The target was an HPF/RaiA family ribosome-associated protein from Myxococcia.

Target sequence: MMMPVQMTFRHVPLKDETFTLIQDLSGQLGRTWRDITRCHVVVDREQRRRRRRGRYRVRVLMSVPGRRLVADRERDHVGGEEALRATVLDAFDAAARLLADDHDRRIAARGAGRRRQDEASPVRAVPIIPEQAPCAWP

Starting minibinder sequence: LSEDSDVSLLIEQVGDFTIITGTLSVNKGGGILSRSFRAIGPSSENIAEEVLKFVDEAMEELEKEQ

Here is the predicted structure of the unmutated complex.
């Protein structure tokens, strides 16, 4: 079963190579981290008016029970499609590291708390900030 | 090609089917033109190619409407 994936392309043409890359990377992420309930990938070409240079920016927003994790990477768009591909890879690599770190923190917190029998589900024990589900726009 | 545009896609799997829903928008001169769509196909097939073709055609139509 595939987790829901939202992709947003702002000021960037939607190309098959980019779509397939993001679909593959998000699929790998969801198979590795089963707690992710939704993934939203935002690909943007930011134009700064005073500097010459556009920049590609890729954000990977991951919803896990009780929290959201965000990976955010940028590169100069010099090189065009190769720069975009690299930015996507950078962002998903950062996302995987955030998920690994978050997992290690949750395991350490459970071990430091107490014996197993008083532990409720981590989702129930953690206050939820009134941030809405990942269907909100970035 | 579509520098003044936004494309947002939501990809979901329901049973044996993949559902892609999307919104396309183009910022032209005096406003924003937009169009929504939904594509449904068997999960055993790669419907991305058809979706991308549809998006290209829809963006061309939006750019012509002014």
């Amino acid at each position: 079963m595939m987790m829901p994936v939202q992709m947003t392309f702002r000021h960037v043409p939607l190309k098959d190579e980019t779509f397939t890359l993001i679909q593959d990377l998000s699929g790998q992420l969801g198979r590795t981290w089963r707690d992710i309930t939704r993934c939203h990938v935002v690909v943007d070409r930011e134009q700064r008016r005073r500097r010459r240079r556009g920049r590609y920016r890729v954000r990977v927003l991951m919803s896990v029970p009780g929290r959201r994790l965000v990976a955010d990477r940028e590169r100069d768009h010099v090189g065009g499609e190769e720069a975009l591909r690299a930015t996507v890879l950078d962002a998903f690599d950062a996302a995987a590291r955030l998920l690994a770190d978050d997992h290690d923190r949750r395991i350490a917190a459970r071990g430091a708390g107490r014996r197993r029998q008083d532990e409720a589900s981590p989702v129930r024990a953690v206050p939820i900030i009134p941030e809405q589900a990942p269907c909100a726009w970035p | 090609l579509s520098e003044d545009s936004d494309v947002s896609l939501l990809i979901e799997q329901v049973g044996d089917f993949t559902i892609i829903t999307g919104t396309l928008s183009v910022n032209k001169g005096g406003g924003i033109l937009s169009r929504s769509f939904r594509a449904i196909g068997p999960s055993s097939e790669n419907i991305a190619e058809e979706v991308l073709k549809f998006v290209d055609e829809a963006m061309e139509e939006l750019e012509k409407e002014q």

All structures and changes in binding were computational predictions, and none was confirmed by measurement.

In the first round, the E3Q+V7G+I11R variant was predicted to be a worse binder than the starting design, which was retained. In the binder's first strand, Ile11 had rested against target Met2, Met7 and Phe19. Arginine kept the backbone pairing with target Val5 and hydrogen-bonded to target Gln23, but packed only against Met2. In the binder's N-terminal loop, Gln3 lost the salt bridge that glutamate had made with target Arg45, while in the strand Gly7 still paired with target Phe9. Lost hydrophobic packing, a lost charge pair and the flexibility of glycine could each have contributed.

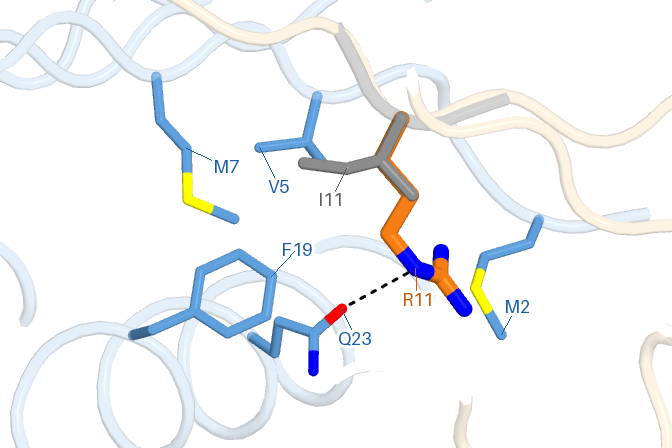
I11R beside target Met2, Val5, Met7, Phe19 and Gln23, with the old side chain in gray, the new one in orange and target residues in blue. In every panel, a dashed line is a polar contact in that particular model; only those that persist from model to model count as bonds in the text.

When L1K+L9Y was introduced into the starting design in round two, predicted binding declined sharply, and the pair was discarded. Binder Leu1 had only grazed target Pro13, whereas Leu9, in the first strand, had paired with the backbone of target Met7 and leaned on target Phe19. The variant could not be placed reliably on the target, so its contacts were unknown. A larger, more polar tyrosine may have fitted poorly at position 9, although its effect was not isolated.

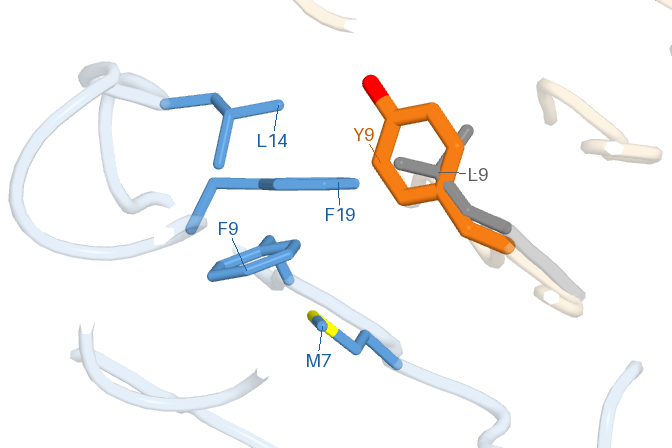
L9Y with target Met7, Phe9, Leu14 and Phe19.

In round three, A48K made the binder superior in predicted binding, and the variant became the best design so far. On the binder's helix, Ala48 had contacted only target Phe19. Lysine preserved that contact, packed against and formed a salt bridge with target Asp16, and hydrogen-bonded to target Thr20. Its long aliphatic stem and charged tip appeared to suit a target helix that presented an aromatic ring beside an acid. Elsewhere, binder Asp6 ceased packing against target Arg10.

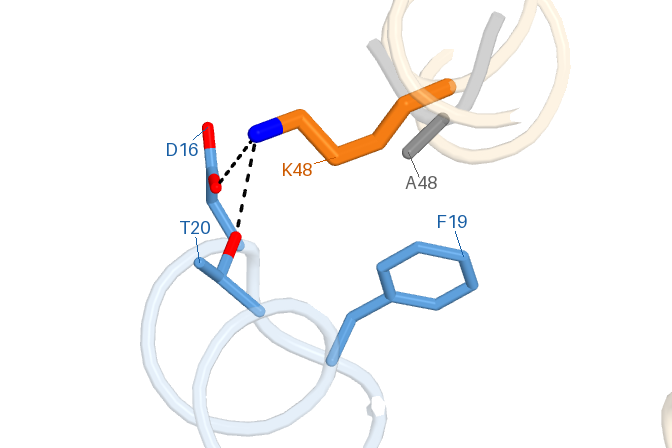
A48K with target Asp16, Phe19 and Thr20.

Computed binding after L1N+D6T, in round four, was improved, and both mutations were carried forward with A48K. In the preceding design, binder Leu1 had lain against target Pro13, and binder Asp6 had formed a salt bridge with target Arg10. Asn1 made no persistent contact, and Thr6 only brushed target Thr8, Phe9 and Arg10, so the contacts did not explain the gain. Threonine's preference for β-structure may have helped the first strand.

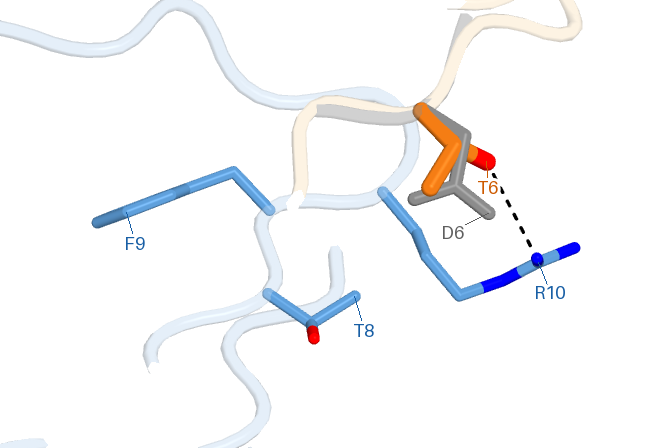
D6T with target Thr8, Phe9 and Arg10.

The N1Q+S5D variant of round five looked, in the predictions, like neither a better nor a worse binder than the best design so far, and was not kept. Binder residue 1 remained free of lasting contacts, and Asp5 paired with target His11 just as serine had. Because that hydrogen bond joined two backbones, it plausibly depended little on the side chain.

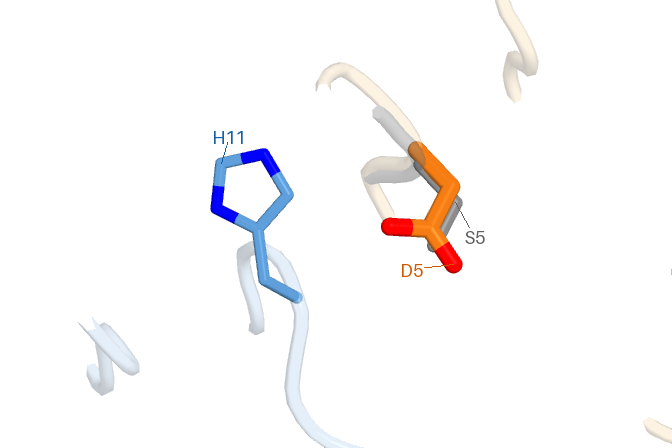
S5D with target His11.

When S8Y+Q13P+F17N was introduced in round six, modelled binding held steady, and the design was left as it was. Binder Ser8 had hydrogen-bonded to target Gln6 and Thr8, whereas tyrosine bonded to and packed against Gln6 alone. Binder Pro13 met target Met2 more fully than glutamine had, and position 17, in the second strand, stayed out of the interface. Small gains elsewhere, including binder Ser2 against target Val12 and Pro13, may have offset losses at target His11 and Leu14.

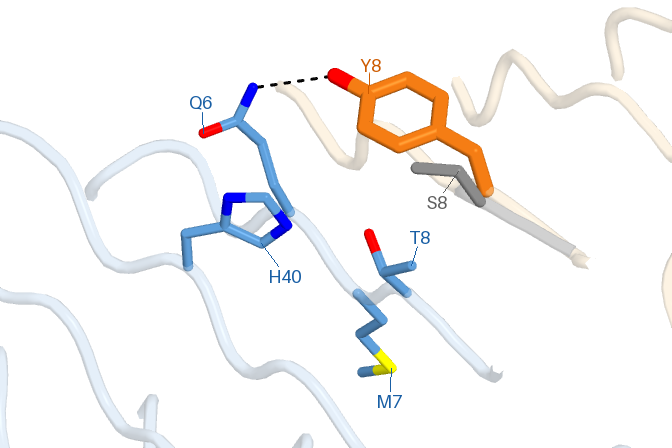
S8Y with target Gln6, Met7, Thr8 and His40.

In round seven, L9I+I11L+L52A was predicted to make the binder far inferior to the best design so far, and was rejected. Binder positions 9 and 11 kept their backbone hydrogen bonds, but both lost contact with target Phe19. On the helix, shortening Leu52 to alanine removed its packing against target Leu14 and Asp16, and the salt bridge from binder Lys48 to Asp16 also disappeared. New contacts from binder Ile47 and Val51 evidently did not compensate. Side-chain shape and size therefore seemed to matter on this hydrophobic patch, although no single mutation could be blamed.

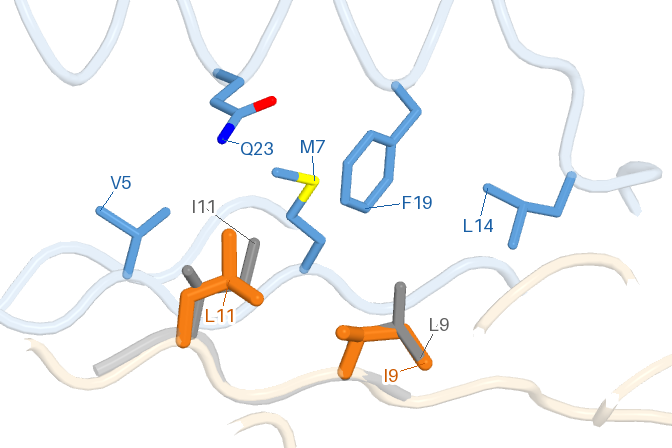
I11L and L9I with target Val5, Met7, Leu14, Phe19 and Gln23.

Predicted binding after G31R+S44E, in round eight, was essentially unchanged, and the pair was set aside. Binder Ser44, on the helix, had scarcely reached target Gln23. The longer glutamate hydrogen-bonded to it and lay against both it and target Phe19, without an evident net benefit. Position 31, in the binder's third strand, made no stable contact as either glycine or arginine.

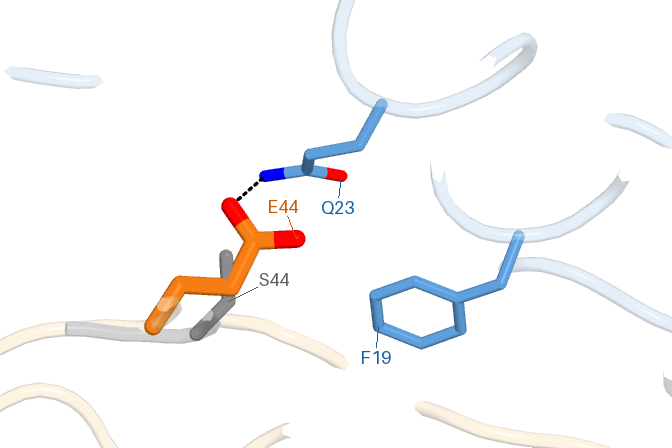
S44E with target Phe19 and Gln23.

The T18I+G41V+S44E variant of round nine was predicted to bind better than the best design so far, and replaced it. In the binder's second strand, Ile18 packed against target Met2, where threonine had made no lasting contact. Binder Glu44 also met Met2 and made a backbone hydrogen bond to target Gln23, while Val41, in the third strand, had no steady target partner. The binder gained packing against target Met7, Phe9 and Pro13, but lost hydrogen bonds from its own Asp4 and Ser8. Better burial of Met2 and a stiffer third strand were both plausible causes. Since S44E had brought no gain alongside G31R, the other two mutations probably contributed, singly or in combination.

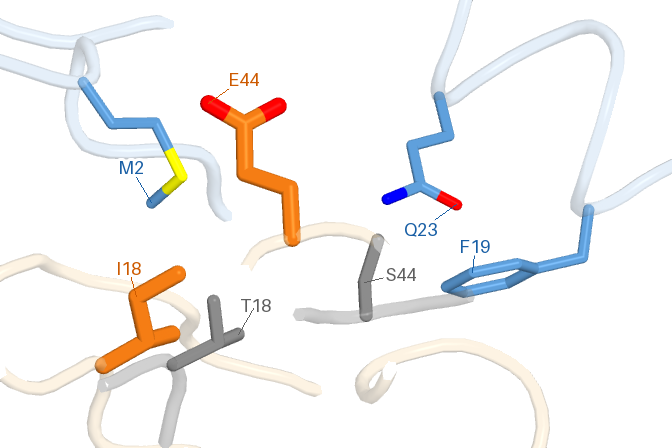
S44E and T18I with target Met2, Phe19 and Gln23.

When I11G was introduced into this design in round ten, predicted binding fell steeply, and isoleucine was retained. Binder Ile11 had packed against target Met2 and paired with target Val5, but glycine only skimmed target Met1 and Met2. The binder also shifted, so that its Ser5 paired with target Phe9 instead of His11, and its Val7 lost the pairing with Phe9. This suggested that a substantial side chain at position 11 helped hold the strands in register.

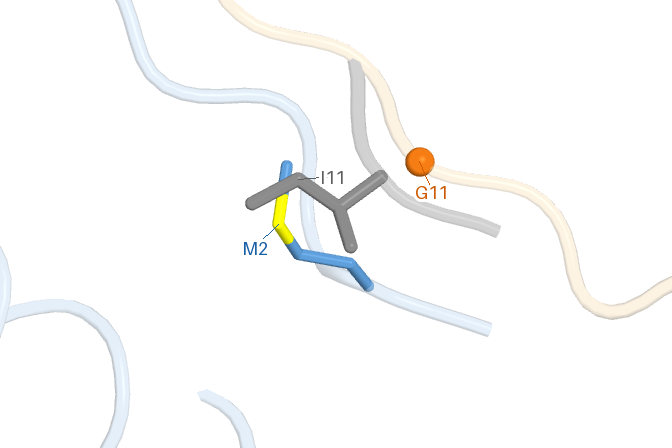
I11G with target Met2, the old binder being laid onto the new pose.

In round eleven, L9E made the binder far inferior in computed binding, and was not adopted. Binder Leu9 had both paired with and packed against target Met7. Glutamate instead paired with target Val5 and hydrogen-bonded to target Gln23, as the strand slipped by two residues, bringing binder Ser5 opposite target Phe9 and binder Val7 opposite Met7. The cost of burying a carboxylate in a hydrophobic site probably disfavored the original arrangement.

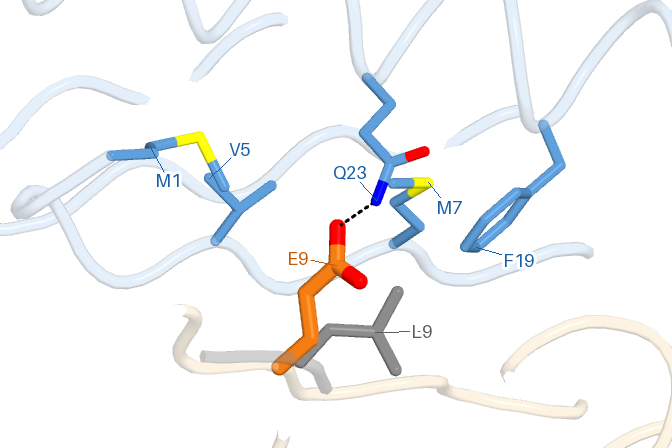
L9E with target Met1, Val5, Met7, Phe19 and Gln23, the old binder being laid onto the new pose.

Modelled binding after S8T+I11M, in round twelve, was about the same, and neither mutation was kept. Threonine at binder position 8 added packing against target Gln6. Binder Met11 preserved the backbone pairing and lay against target Val5 and Met7 rather than Met2, while binder Leu9 lost its packing with Met7. A flexible hydrophobic residue thus appeared to be an acceptable substitute for isoleucine.

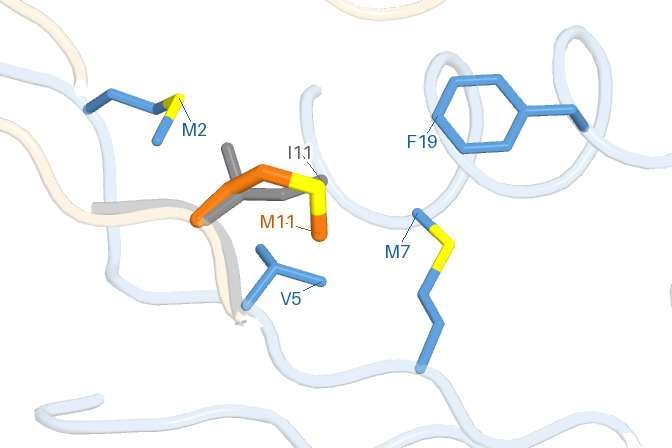
I11M with target Met2, Val5, Met7 and Phe19.

The E12N variant of round thirteen was expected to bind neither better nor worse than the best design so far, which stood. Binder Glu12, in the first strand, had made only glancing contact with target Met2 and Pro4. Asparagine settled against Pro4, but neither this contact nor the loss of charge seemed to count for much.

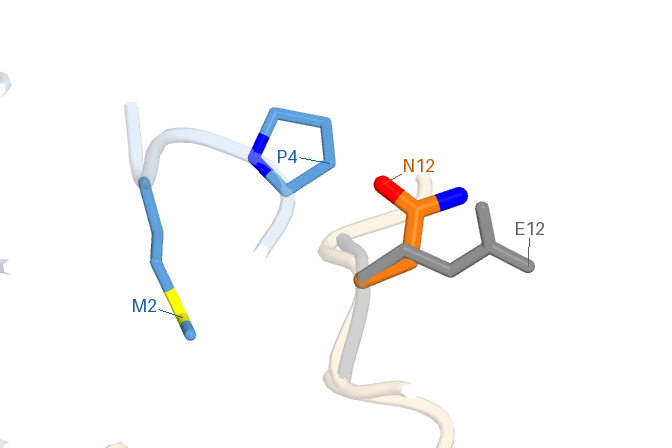
E12N with target Met2 and Pro4.

When F17L+R35K+E65I was introduced in round fourteen, predicted binding held steady, and the mutations were dropped. They lay in the binder's second strand, third strand and helix, respectively. None of these positions engaged the target consistently before or after, which fitted the neutral result.

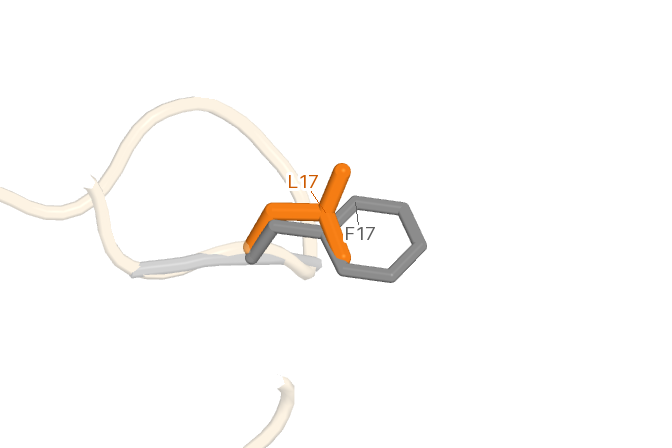
F17L, with no target residue close enough to be drawn.

In round fifteen, E3Y+S8I+Q13F was computed to make the binder inferior to the best design so far, which was retained. Binder Tyr3 gave up the salt bridge to target Arg45 and merely brushed target His11, while Ile8, like serine, touched the target only lightly. Binder Phe13 still lay against target Met2, but lacked glutamine's hydrogen bond to the Met2 backbone and its contact with target Met1. Binder Ile11 and Ile18 also lost their hold on Met2, and Leu9 moved its packing from target Met7 to Phe19. The missing charge pair and the looser grip on the target's N-terminus were both possible causes.

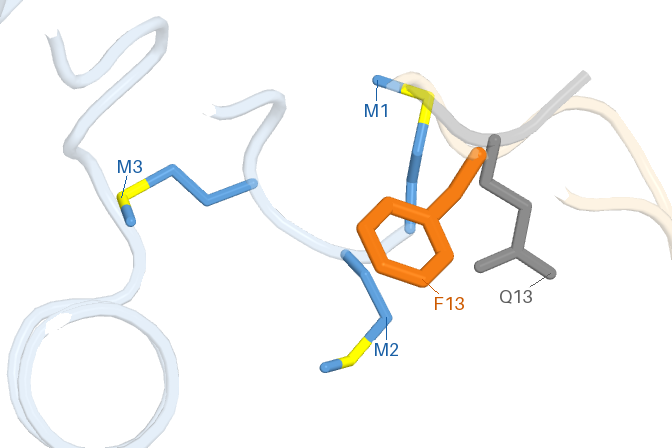
Q13F with target Met1, Met2 and Met3.

Predicted binding after S8N, in round sixteen, was effectively unchanged, and serine was kept. Binder Ser8 had grazed target Met7 and Thr8, whereas asparagine hydrogen-bonded to and packed against Thr8. Such a bond may gain little when it only replaces bonds to water.

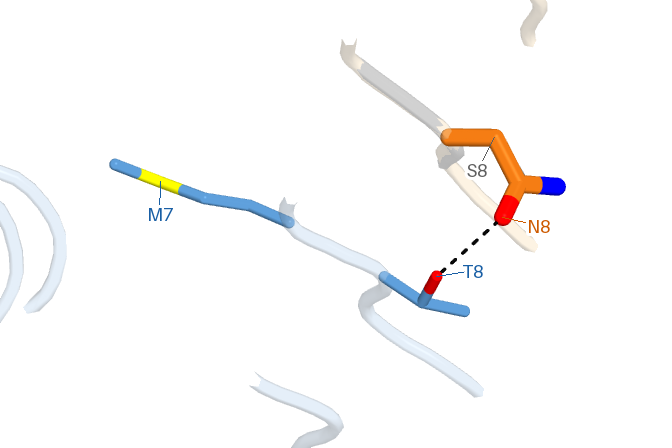
S8N with target Met7 and Thr8.

The best design overall was that of round nine, carrying L1N+D6T+T18I+G41V+S44E+A48K. It was predicted to bind far better than the starting design, and its interface was modelled with confidence.

Final sequence: NSEDSTVSLLIEQVGDFIIITGTLSVNKGGGILSRSFRAIVPSEENIKEEVLKFVDEAMEELEKEQ

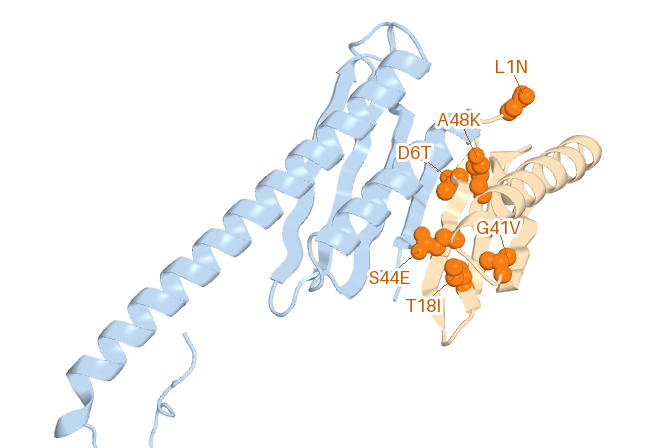
The whole final complex, with the target in pale blue, the binder in pale orange and the side chains that differ from the start as orange spheres.

Taken together, the predictions favored a binder that paired a strand with the target's N-terminal strand, joining the backbones of binder residues 5, 7, 9 and 11 to target His11, Phe9, Met7 and Val5. They favored leucine at binder position 9 and isoleucine at 11, where methionine also appeared tolerable. Around target Met2, the preferred design placed Ile18, Glu44 and the hydrogen-bonding Gln13, and at the other end its acidic Glu3 met target Arg45. On the binder's helix, hydrophobic Ile47, Val51 and Leu52 covered target Phe19 and Leu14, while Lys48, the only gain traced to a single mutation, reached target Asp16 and Thr20. Added contacts at binder positions 8 and 12 offered little. The predictions most clearly disfavored glutamate at position 9 and glycine at 11, each of which shifted the strand register. Less certainly, because the mutations came in groups, they also argued against tyrosine or isoleucine at 9, arginine or leucine at 11, shortening Leu52, and removing the charge of Glu3.